# Side-chain swaps in a minibinder against UPF0102 protein DCP55_06445

The target was DCP55_06445, a UPF0102 family protein from a Chitinophagaceae bacterium.

Target sequence: MTSHIETGKKGEMLAANWLSQQGYIVIYKNWRFGKLEIDLIALHNEFIHFIEVKTRTTTRCGGPELSVNYKKFIHFQRASQSFLALHKKYKWVQYDVVAVTLVPEQEPIVELFSDVYF

Starting minibinder, 68 residues: MDAEKRREVREIQEEIDRLAESNLEISEYQRRVLSLLELMRRILTEEELEEVEHYQHGKALRKIRRMQ

Predicted structure:
Amino acid sequence: MTSHIETGKKGEMLAANWLSQQGYIVIYKNWRFGKLEIDLIALHNEFIHFIEVKTRTTTRCGGPELSVNYKKFIHFQRASQSFLALHKKYKWVQYDVVAVTLVPEQEPIVELFSDVYF
Amino acid sequence: MDAEKRREVREIQEEIDRLAESNLEISEYQRRVLSLLELMRRILTEEELEEVEHYQHGKALRKIRRMQ
Repeated sequence: MTSHIETGKKGEMLAANWLSQQGYIVIYKNWRFGKLEIDLIALHNEFIHFIEVKTRTTTRCGGPELSVNYKKFIHFQRASQSFLALHKKYKWVQYDVVAVTLVPEQEPIVELFSDVYF
Repeated sequence: MDAEKRREVREIQEEIDRLAESNLEISEYQRRVLSLLELMRRILTEEELEEVEHYQHGKALRKIRRMQ
């Protein structure tokens, strides 16, 4: 069984690949500026998407991992605003979550939750 | 990027980090970050400004960058 770090990295890789298959153009992975971090930044339908990836290893526990943590959202929003200030060409913004479920001996399950913080 | 520029960039990034942990409304945060990034743009070349962001390229973007 992989460590938490390796599971998270696998989840992010799977999310990026899945989004690409759905027609997203993944621009940046693991974007950092100072202490600001964004998991995935992608283009789709002329929107810039700021995407948080949540990875879990069981199908039993549903809701809490997908619930909105308001304090984490505010930090995520602040990171996105710094990105937009550095990259002024992007006008249309959306915030999404991709949930990746990794169950041993099963195919990964990838789910997109669009526009979840507004 | 020389040592003096690195120090100035670090100071600006540290201030942005402090603002990100503050109780500022998002519009006030954005205004202050824009001001700080404007200072950084006056100090850095465009190429140096790209160095302050750390990331991995996506596959599609990597194809576009290679063509240029």

The site on the target combined a run of strand and loop from Ile25 to Leu36 with a helical face from His75 to Leu86, followed by His87 and Lys88. The binder began with helix 1 beside target Phe33 and Lys35, helix 2 along the target helix, and helix 3 against target Phe33 and Leu86. The loop leading to its fourth helix paired with the backbone of the target strand.

All structures here were modelled, and the effects on binding were computed from those models rather than measured. Each step made one or more swaps in the current lead, the best binder up to that point.

1. I26F was predicted to be helpful and became the current lead. In helix 2, the isoleucine had rested against target Gln77, Arg78 and Gln81. The phenylalanine kept the glutamines but left the arginine, while binder Tyr29 gained contact with target Gln81. A broad ring probably covered the glutamine side chains better.

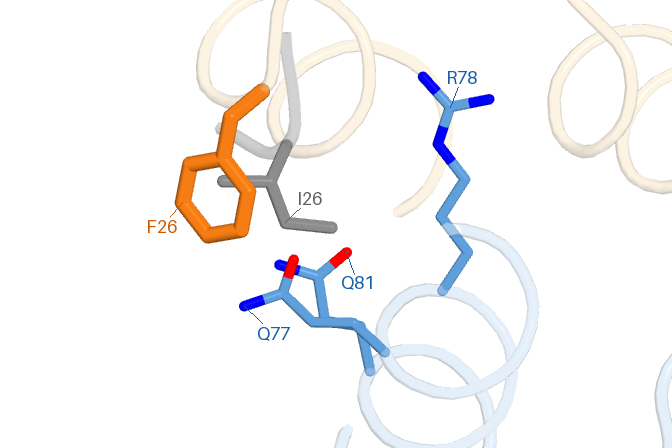
I26F beside target Gln77, Arg78 and Gln81, with the old side chain in gray, the new one in orange and the target residues in blue. The close-ups each come from a single predicted structure, whose polar contacts are dashed; the discussion ignores those that don't recur across predictions.

2. E53D was expected to hurt badly and was dropped. From the loop after helix 3, binder Glu53 had hydrogen-bonded to target Trp31 and His87 and leaned on Leu86. With aspartate, the binder could not be placed reliably. The charge was unchanged, so the likely problem was reach, aspartate being one methylene shorter.

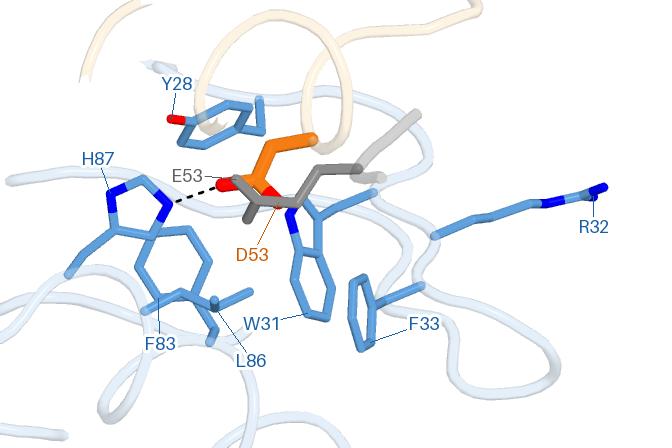
E53D with target Trp31, Phe33, Leu86 and His87.

3. E21D/Q30R/V33F/Q56E raised computed binding, and the whole set was kept. Binder Asp21 formed a new salt bridge with target Lys35. Where the valine had only grazed target Ser82, the binder's new Phe33 lay against target Phe33, Ser82 and Ala85. Binder positions 30 and 56 behaved as before, and several contacts elsewhere rearranged. The salt bridge and the larger ring were both plausible contributors, but neither was tested alone.

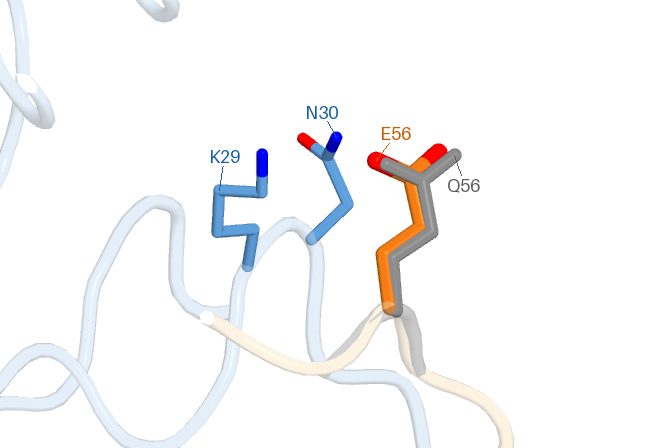
Q56E beside target Lys29 and Asn30.

4. S22Q/H57Y was predicted to be harmless but no improvement, so the current lead stood. Binder residue 22 held target Arg78 through its backbone, which glutamine could do as well as serine. Binder Tyr57 settled against target Tyr28, whereas the histidine had made only glancing contacts. That gain may have been offset as binder Leu19 lost its hydrogen bond to target Arg78 and binder Ala20 left target Leu36.

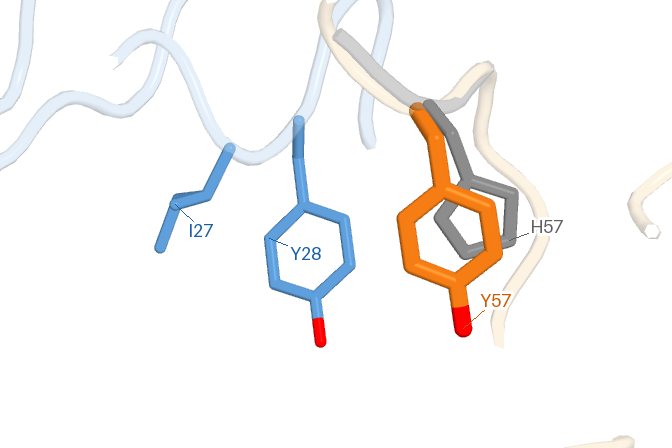
H57Y beside target Ile27 and Tyr28.

5. A20G was strongly disfavored by the calculation and was discarded. Near the end of helix 1, glycine kept the backbone hydrogen bond to target Arg78 but had no methyl to offer target Leu36. Binder Leu19, Leu49 and Leu61 also lost contacts. Since step 4 had given up the Leu36 contact without a net cost, a loosening of the helix by glycine seemed the better explanation.

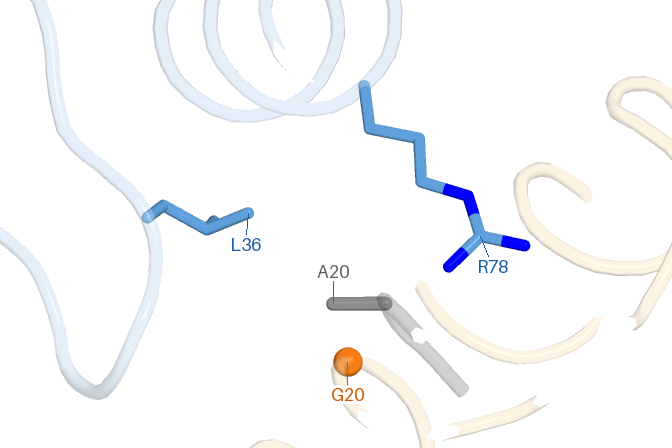
A20G with target Leu36 and Arg78.

6. With S22R/Y55I, computed binding went down, and neither swap was kept. Binder Arg22 retained the backbone bond to target Arg78, and binder Ile55 still met target Tyr28 and Trp31, but helix 1 lost contacts with target Phe33, Leu36 and Arg78. The cause could have been a positive charge close to the target arginine, the loss of an aromatic ring, or both.

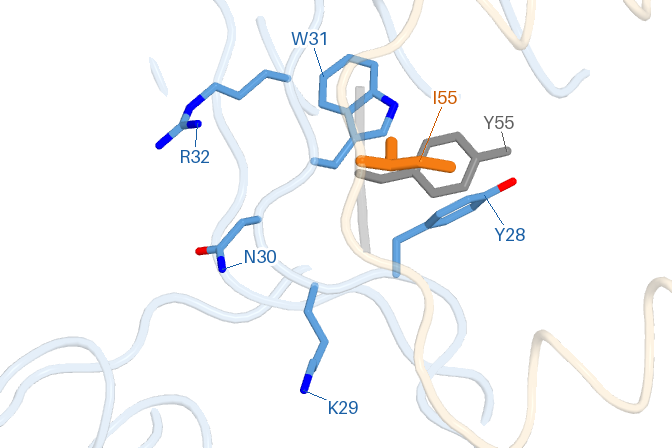
Y55I beside the target segment from Tyr28 to Arg32.

7. D17Q was predicted to be very harmful and was rejected. Binder Asp17, in helix 1, had fitted against target Gly34 and Lys35 and hydrogen-bonded to the lysine's backbone. Glutamine still touched the lysine but lost that bond, and the distant binder residues Leu49 and Leu61 lost contacts too. A short carboxylate apparently suited this target loop much better than a longer, neutral amide.

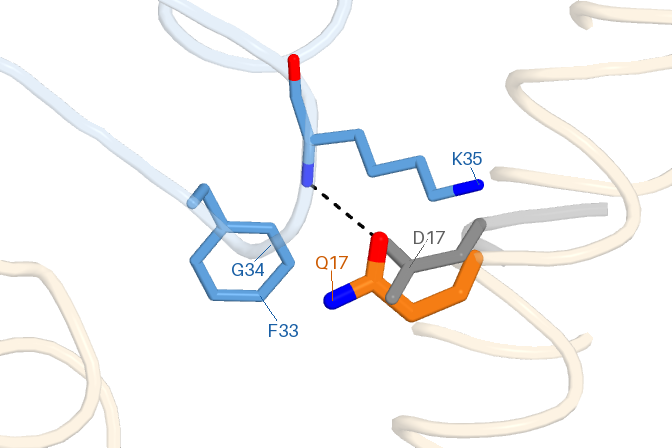
D17Q with target Phe33, Gly34 and Lys35.

8. L49I/Q68M was expected to hurt, leaving the current lead unchanged. In helix 3, binder Leu49 had bridged target Phe33 and Leu86, while isoleucine only brushed the latter. Binder residue 68 had no lasting contact in either form. Suspicion therefore fell on isoleucine's branching close to the backbone, although the swaps were not separated.

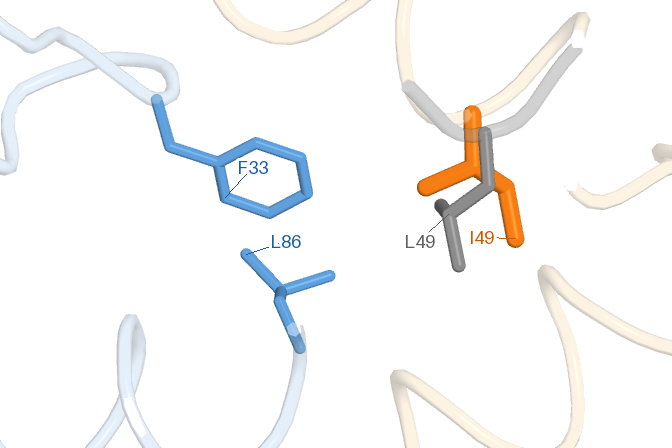
L49I beside target Phe33 and Leu86.

9. L34A/L61Y was favored by the calculation and became the current lead. Trimming binder Leu34 cost only a marginal contact with target Ala85, and Tyr61 in binder helix 4 lay on target Ile27 as the leucine had. Nearby, binder His57 gained a hydrogen bond to the backbone of target Ile27 and contact with Tyr28, while binder Asp21 drew against target Lys35. The pair may have worked indirectly, by seating the strand-pairing loop better.

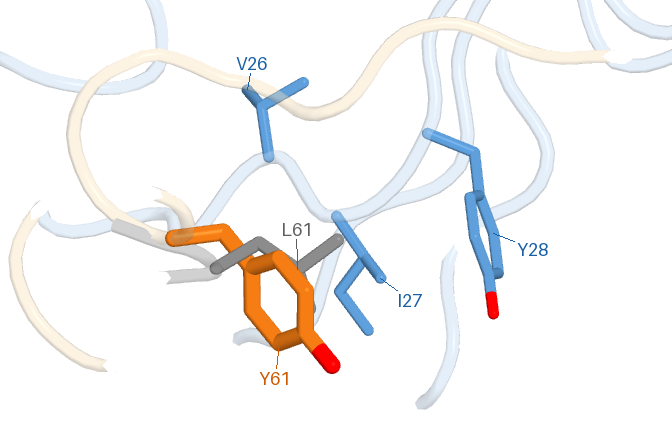
L61Y with target Val26, Ile27 and Tyr28.

10. N23R/F26Y/L49I/Y55R sent computed binding sharply down and was set aside. Binder Tyr26 added a hydrogen bond to target Gln81, and binder Arg23 stayed peripheral, but Ile49 again fell short of firm contact with target Leu86. Although binder Arg55 remained against target Tyr28 and Trp31, its loop lost bonds to the backbone of target Val26 and Ile27. Binder Arg41 also lost its bond to target Leu86. Together these losses probably outweighed the gains.

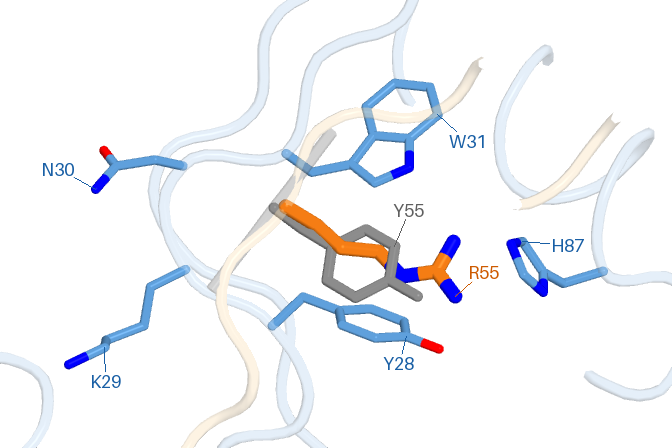
Y55R with target Tyr28, Trp31 and His87.

11. E14R/F26A/R30Q/H54E was predicted to be very harmful and was not carried forward. Binder Ala26 scarcely reached target Gln77 and Gln81, and binder Glu54 lost the backbone pairing and packing that histidine had made with target Arg32. Binder positions 14 and 30 made little or no contact either way. The binder shifted, forming new loop contacts but separating its Phe33 from the target's Phe33. Weakening two separate parts of the interface may have allowed the slip.

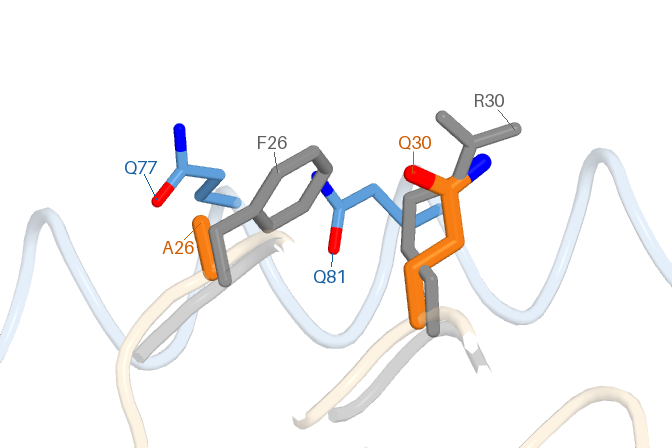
F26A/R30Q beside target Gln77 and Gln81.

12. The calculation disfavored H54R/H57T, so both histidines stayed. Binder Arg54 came away from target Arg32, and binder residue 57 moved from target Ile27 and Tyr28 to Trp31 and the backbone of Arg32. The loop seemed to have slid along the strand. Its new contacts apparently did not make up for the old ones, which included that between binder Phe33 and target Phe33.

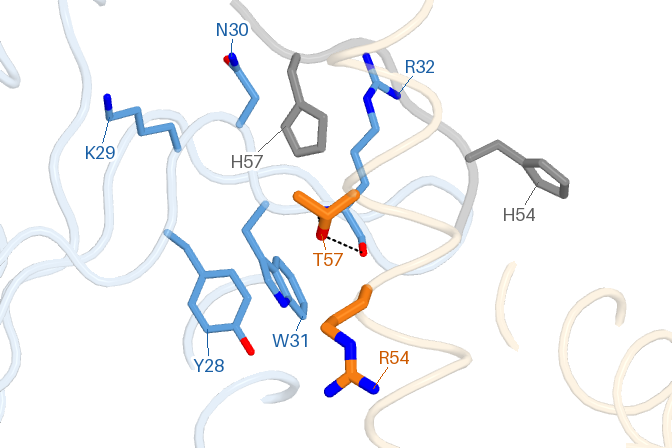
H54R/H57T with target Tyr28 through Arg32, the old binder overlaid on the new pose.

13. L37I lowered computed binding and was dropped. In helix 2, the leucine had covered target Ala85 and Leu86, whereas isoleucine met target Phe33 and Leu86. Binder Glu38 even gained a salt bridge with target Lys88, so the contacts did not explain the result. Isoleucine's lower helix propensity was one possible cause.

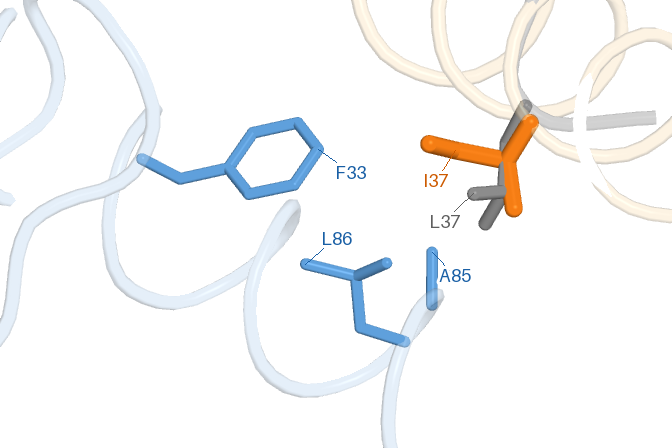
L37I with target Phe33, Ala85 and Leu86.

14. N23Q/L49N was expected to hurt severely and was rejected. No dependable bound model emerged. In the current lead, binder Asn23 only skimmed target Arg78, while binder Leu49 sat against target Leu86. Putting a polar amide into that hydrophobic contact was the likelier cause, though it was not isolated.

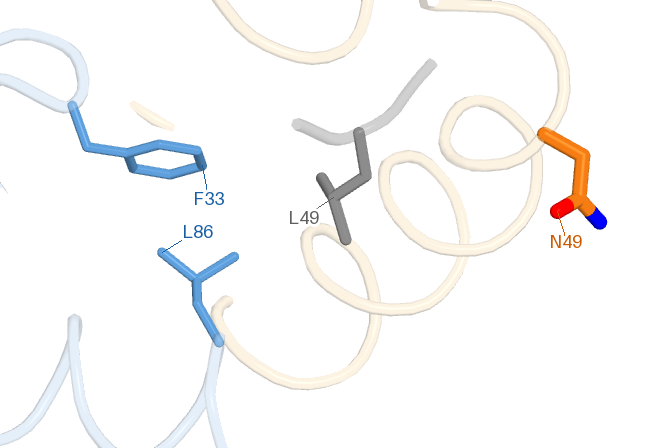
L49N beside target Phe33 and Leu86, with the variant superposed on the earlier design's pose.

15. L49Y/H54G was strongly disfavored by the calculation, and the current lead held. The binder's placement was again too uncertain to read contacts from. Tyrosine may have been too bulky for the leucine's place beside target Leu86, and glycine may have slackened the backbone that paired with target Arg32.

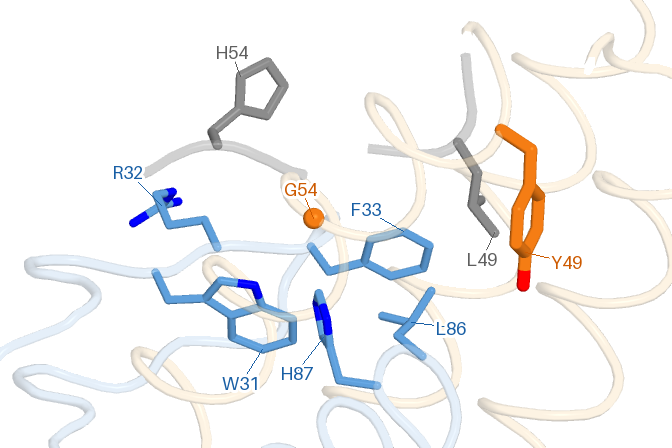
L49Y/H54G near target Arg32, Phe33 and Leu86, with the variant overlaid on the earlier design's pose.

16. With L19P/E56L, computed binding fell steeply, and the pair was discarded. There was no convincing model of the complex. Both binder positions had made backbone hydrogen bonds, Leu19 to target Arg78 and Glu56 to target Lys29. Proline could have distorted the end of helix 1, while leucine removed a negative charge beside the target lysine.

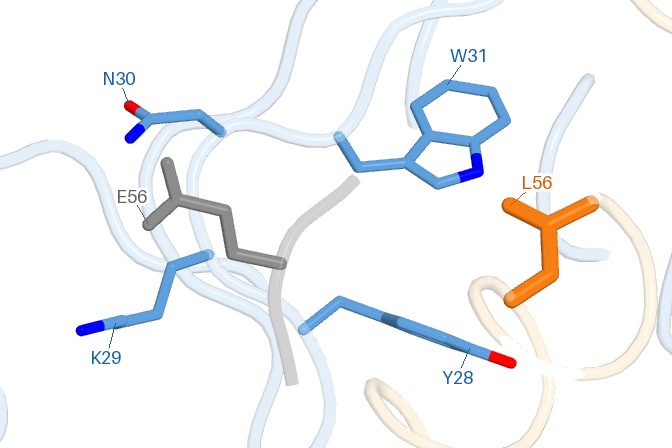
E56L near target Tyr28 through Trp31, with the variant placed on the earlier design's pose.

17. L19K was predicted to be very harmful and was not kept. It too left the bound arrangement unresolved. Binder Leu19 had engaged target Arg78 only through its backbone, which lysine could in principle match. Lysine is also comfortable in helices, so the result suggested that the leucine side chain supported the binder's own fold, a role proline would have lost as well.

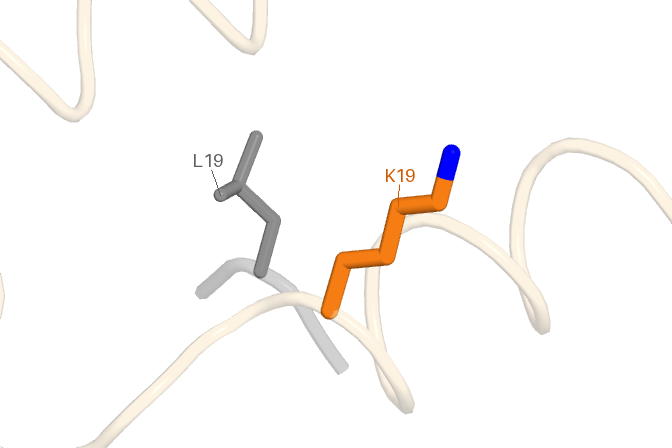
L19K with the variant superposed on the earlier design's pose and no target residue near enough to draw.

18. Q13M/L24V was expected to help and became the current lead. In helix 1, the glutamine had hovered at the edge of target Phe33 and Gly34, whereas methionine lay against the phenylalanine ring. Binder Val24 preserved the backbone bond to target Arg78. Binder Asp17 gained contact with target Gly34, and binder Ala20 left target Leu36. A flexible thioether suits an aromatic surface, though the valine may have shared the credit.

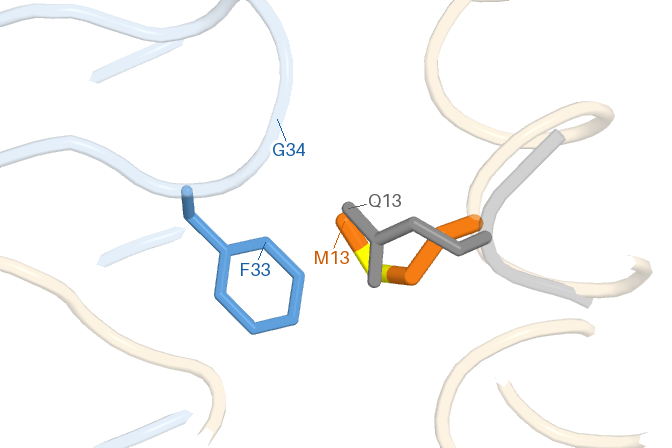
Q13M beside target Phe33 and Gly34.

19. E53R/Y55H drove computed binding far down and was rejected. Binder Arg53 lost the glutamate's hydrogen bonds to target Trp31 and His87, and binder His55 lost the tyrosine's hold on target Tyr28 and Trp31. The binder shifted, and its backbone pairing with target Lys29 and Arg32 broke. Given step 2, replacing the glutamate was a likely cause, but the histidine could have added to it.

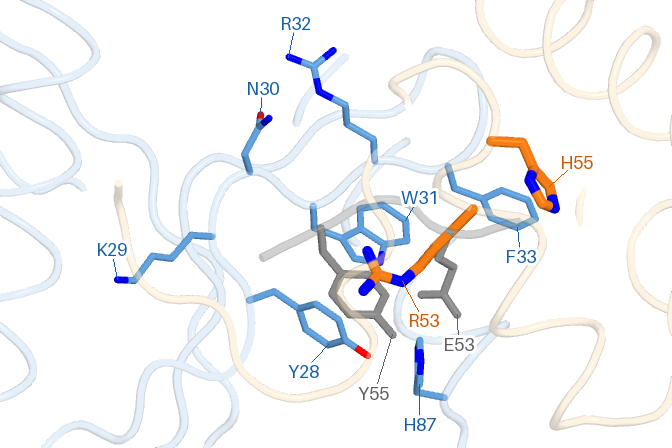
E53R/Y55H with target Tyr28, Trp31, Arg32, Phe33 and His87.

The best design overall came from step 18 and carried Q13M/E21D/L24V/I26F/Q30R/V33F/L34A/Q56E/L61Y. Its predicted binding was far better than that of the starting design, and its interface was modelled with confidence.

Final sequence: MDAEKRREVREIMEEIDRLADSNVEFSEYRRRFASLLELMRRILTEEELEEVEHYEHGKAYRKIRRMQ

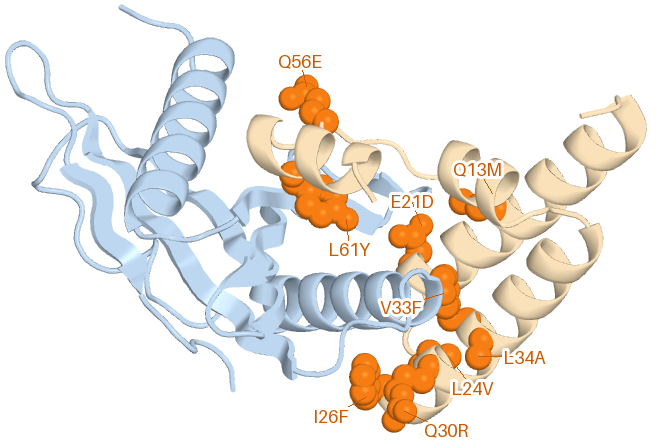
The whole final complex, with the target in pale blue, the binder in pale orange and the side chains that differ from the start as orange spheres.

The predictions favored a binder that surrounded target Phe33, Ala85 and Leu86 with hydrophobic side chains, here Met13, Phe33, Leu37, Leu49 and Val52. Shape appeared to matter, since leucine was preferred to isoleucine at binder position 37 and every variant that replaced Leu49 was disfavored. Against target Gln77 and Gln81, phenylalanine was preferred to isoleucine at binder position 26.

The favored polar contacts were just as specific. Binder position 53 called for glutamate to reach target Trp31 and His87, and position 17 for aspartate at the backbone of target Lys35, with binder Asp21 pairing with that lysine's charge. Backbone hydrogen bonds tied binder residues 19, 20, 22 and 24 to target Arg78. They also joined the binder loop from 54 to 58 to the target strand, where binder Tyr55, His57 and Tyr61 added ring contacts.

The calculations argued against glycine at binder position 20, against replacing Leu19, and against changing the reach or charge of Asp17 and Glu53. They also disfavored every variant lacking binder His54 or Tyr55, although those swaps always came with others. Even where a residue bonded to the target only through its backbone, its side chain was not always free to change.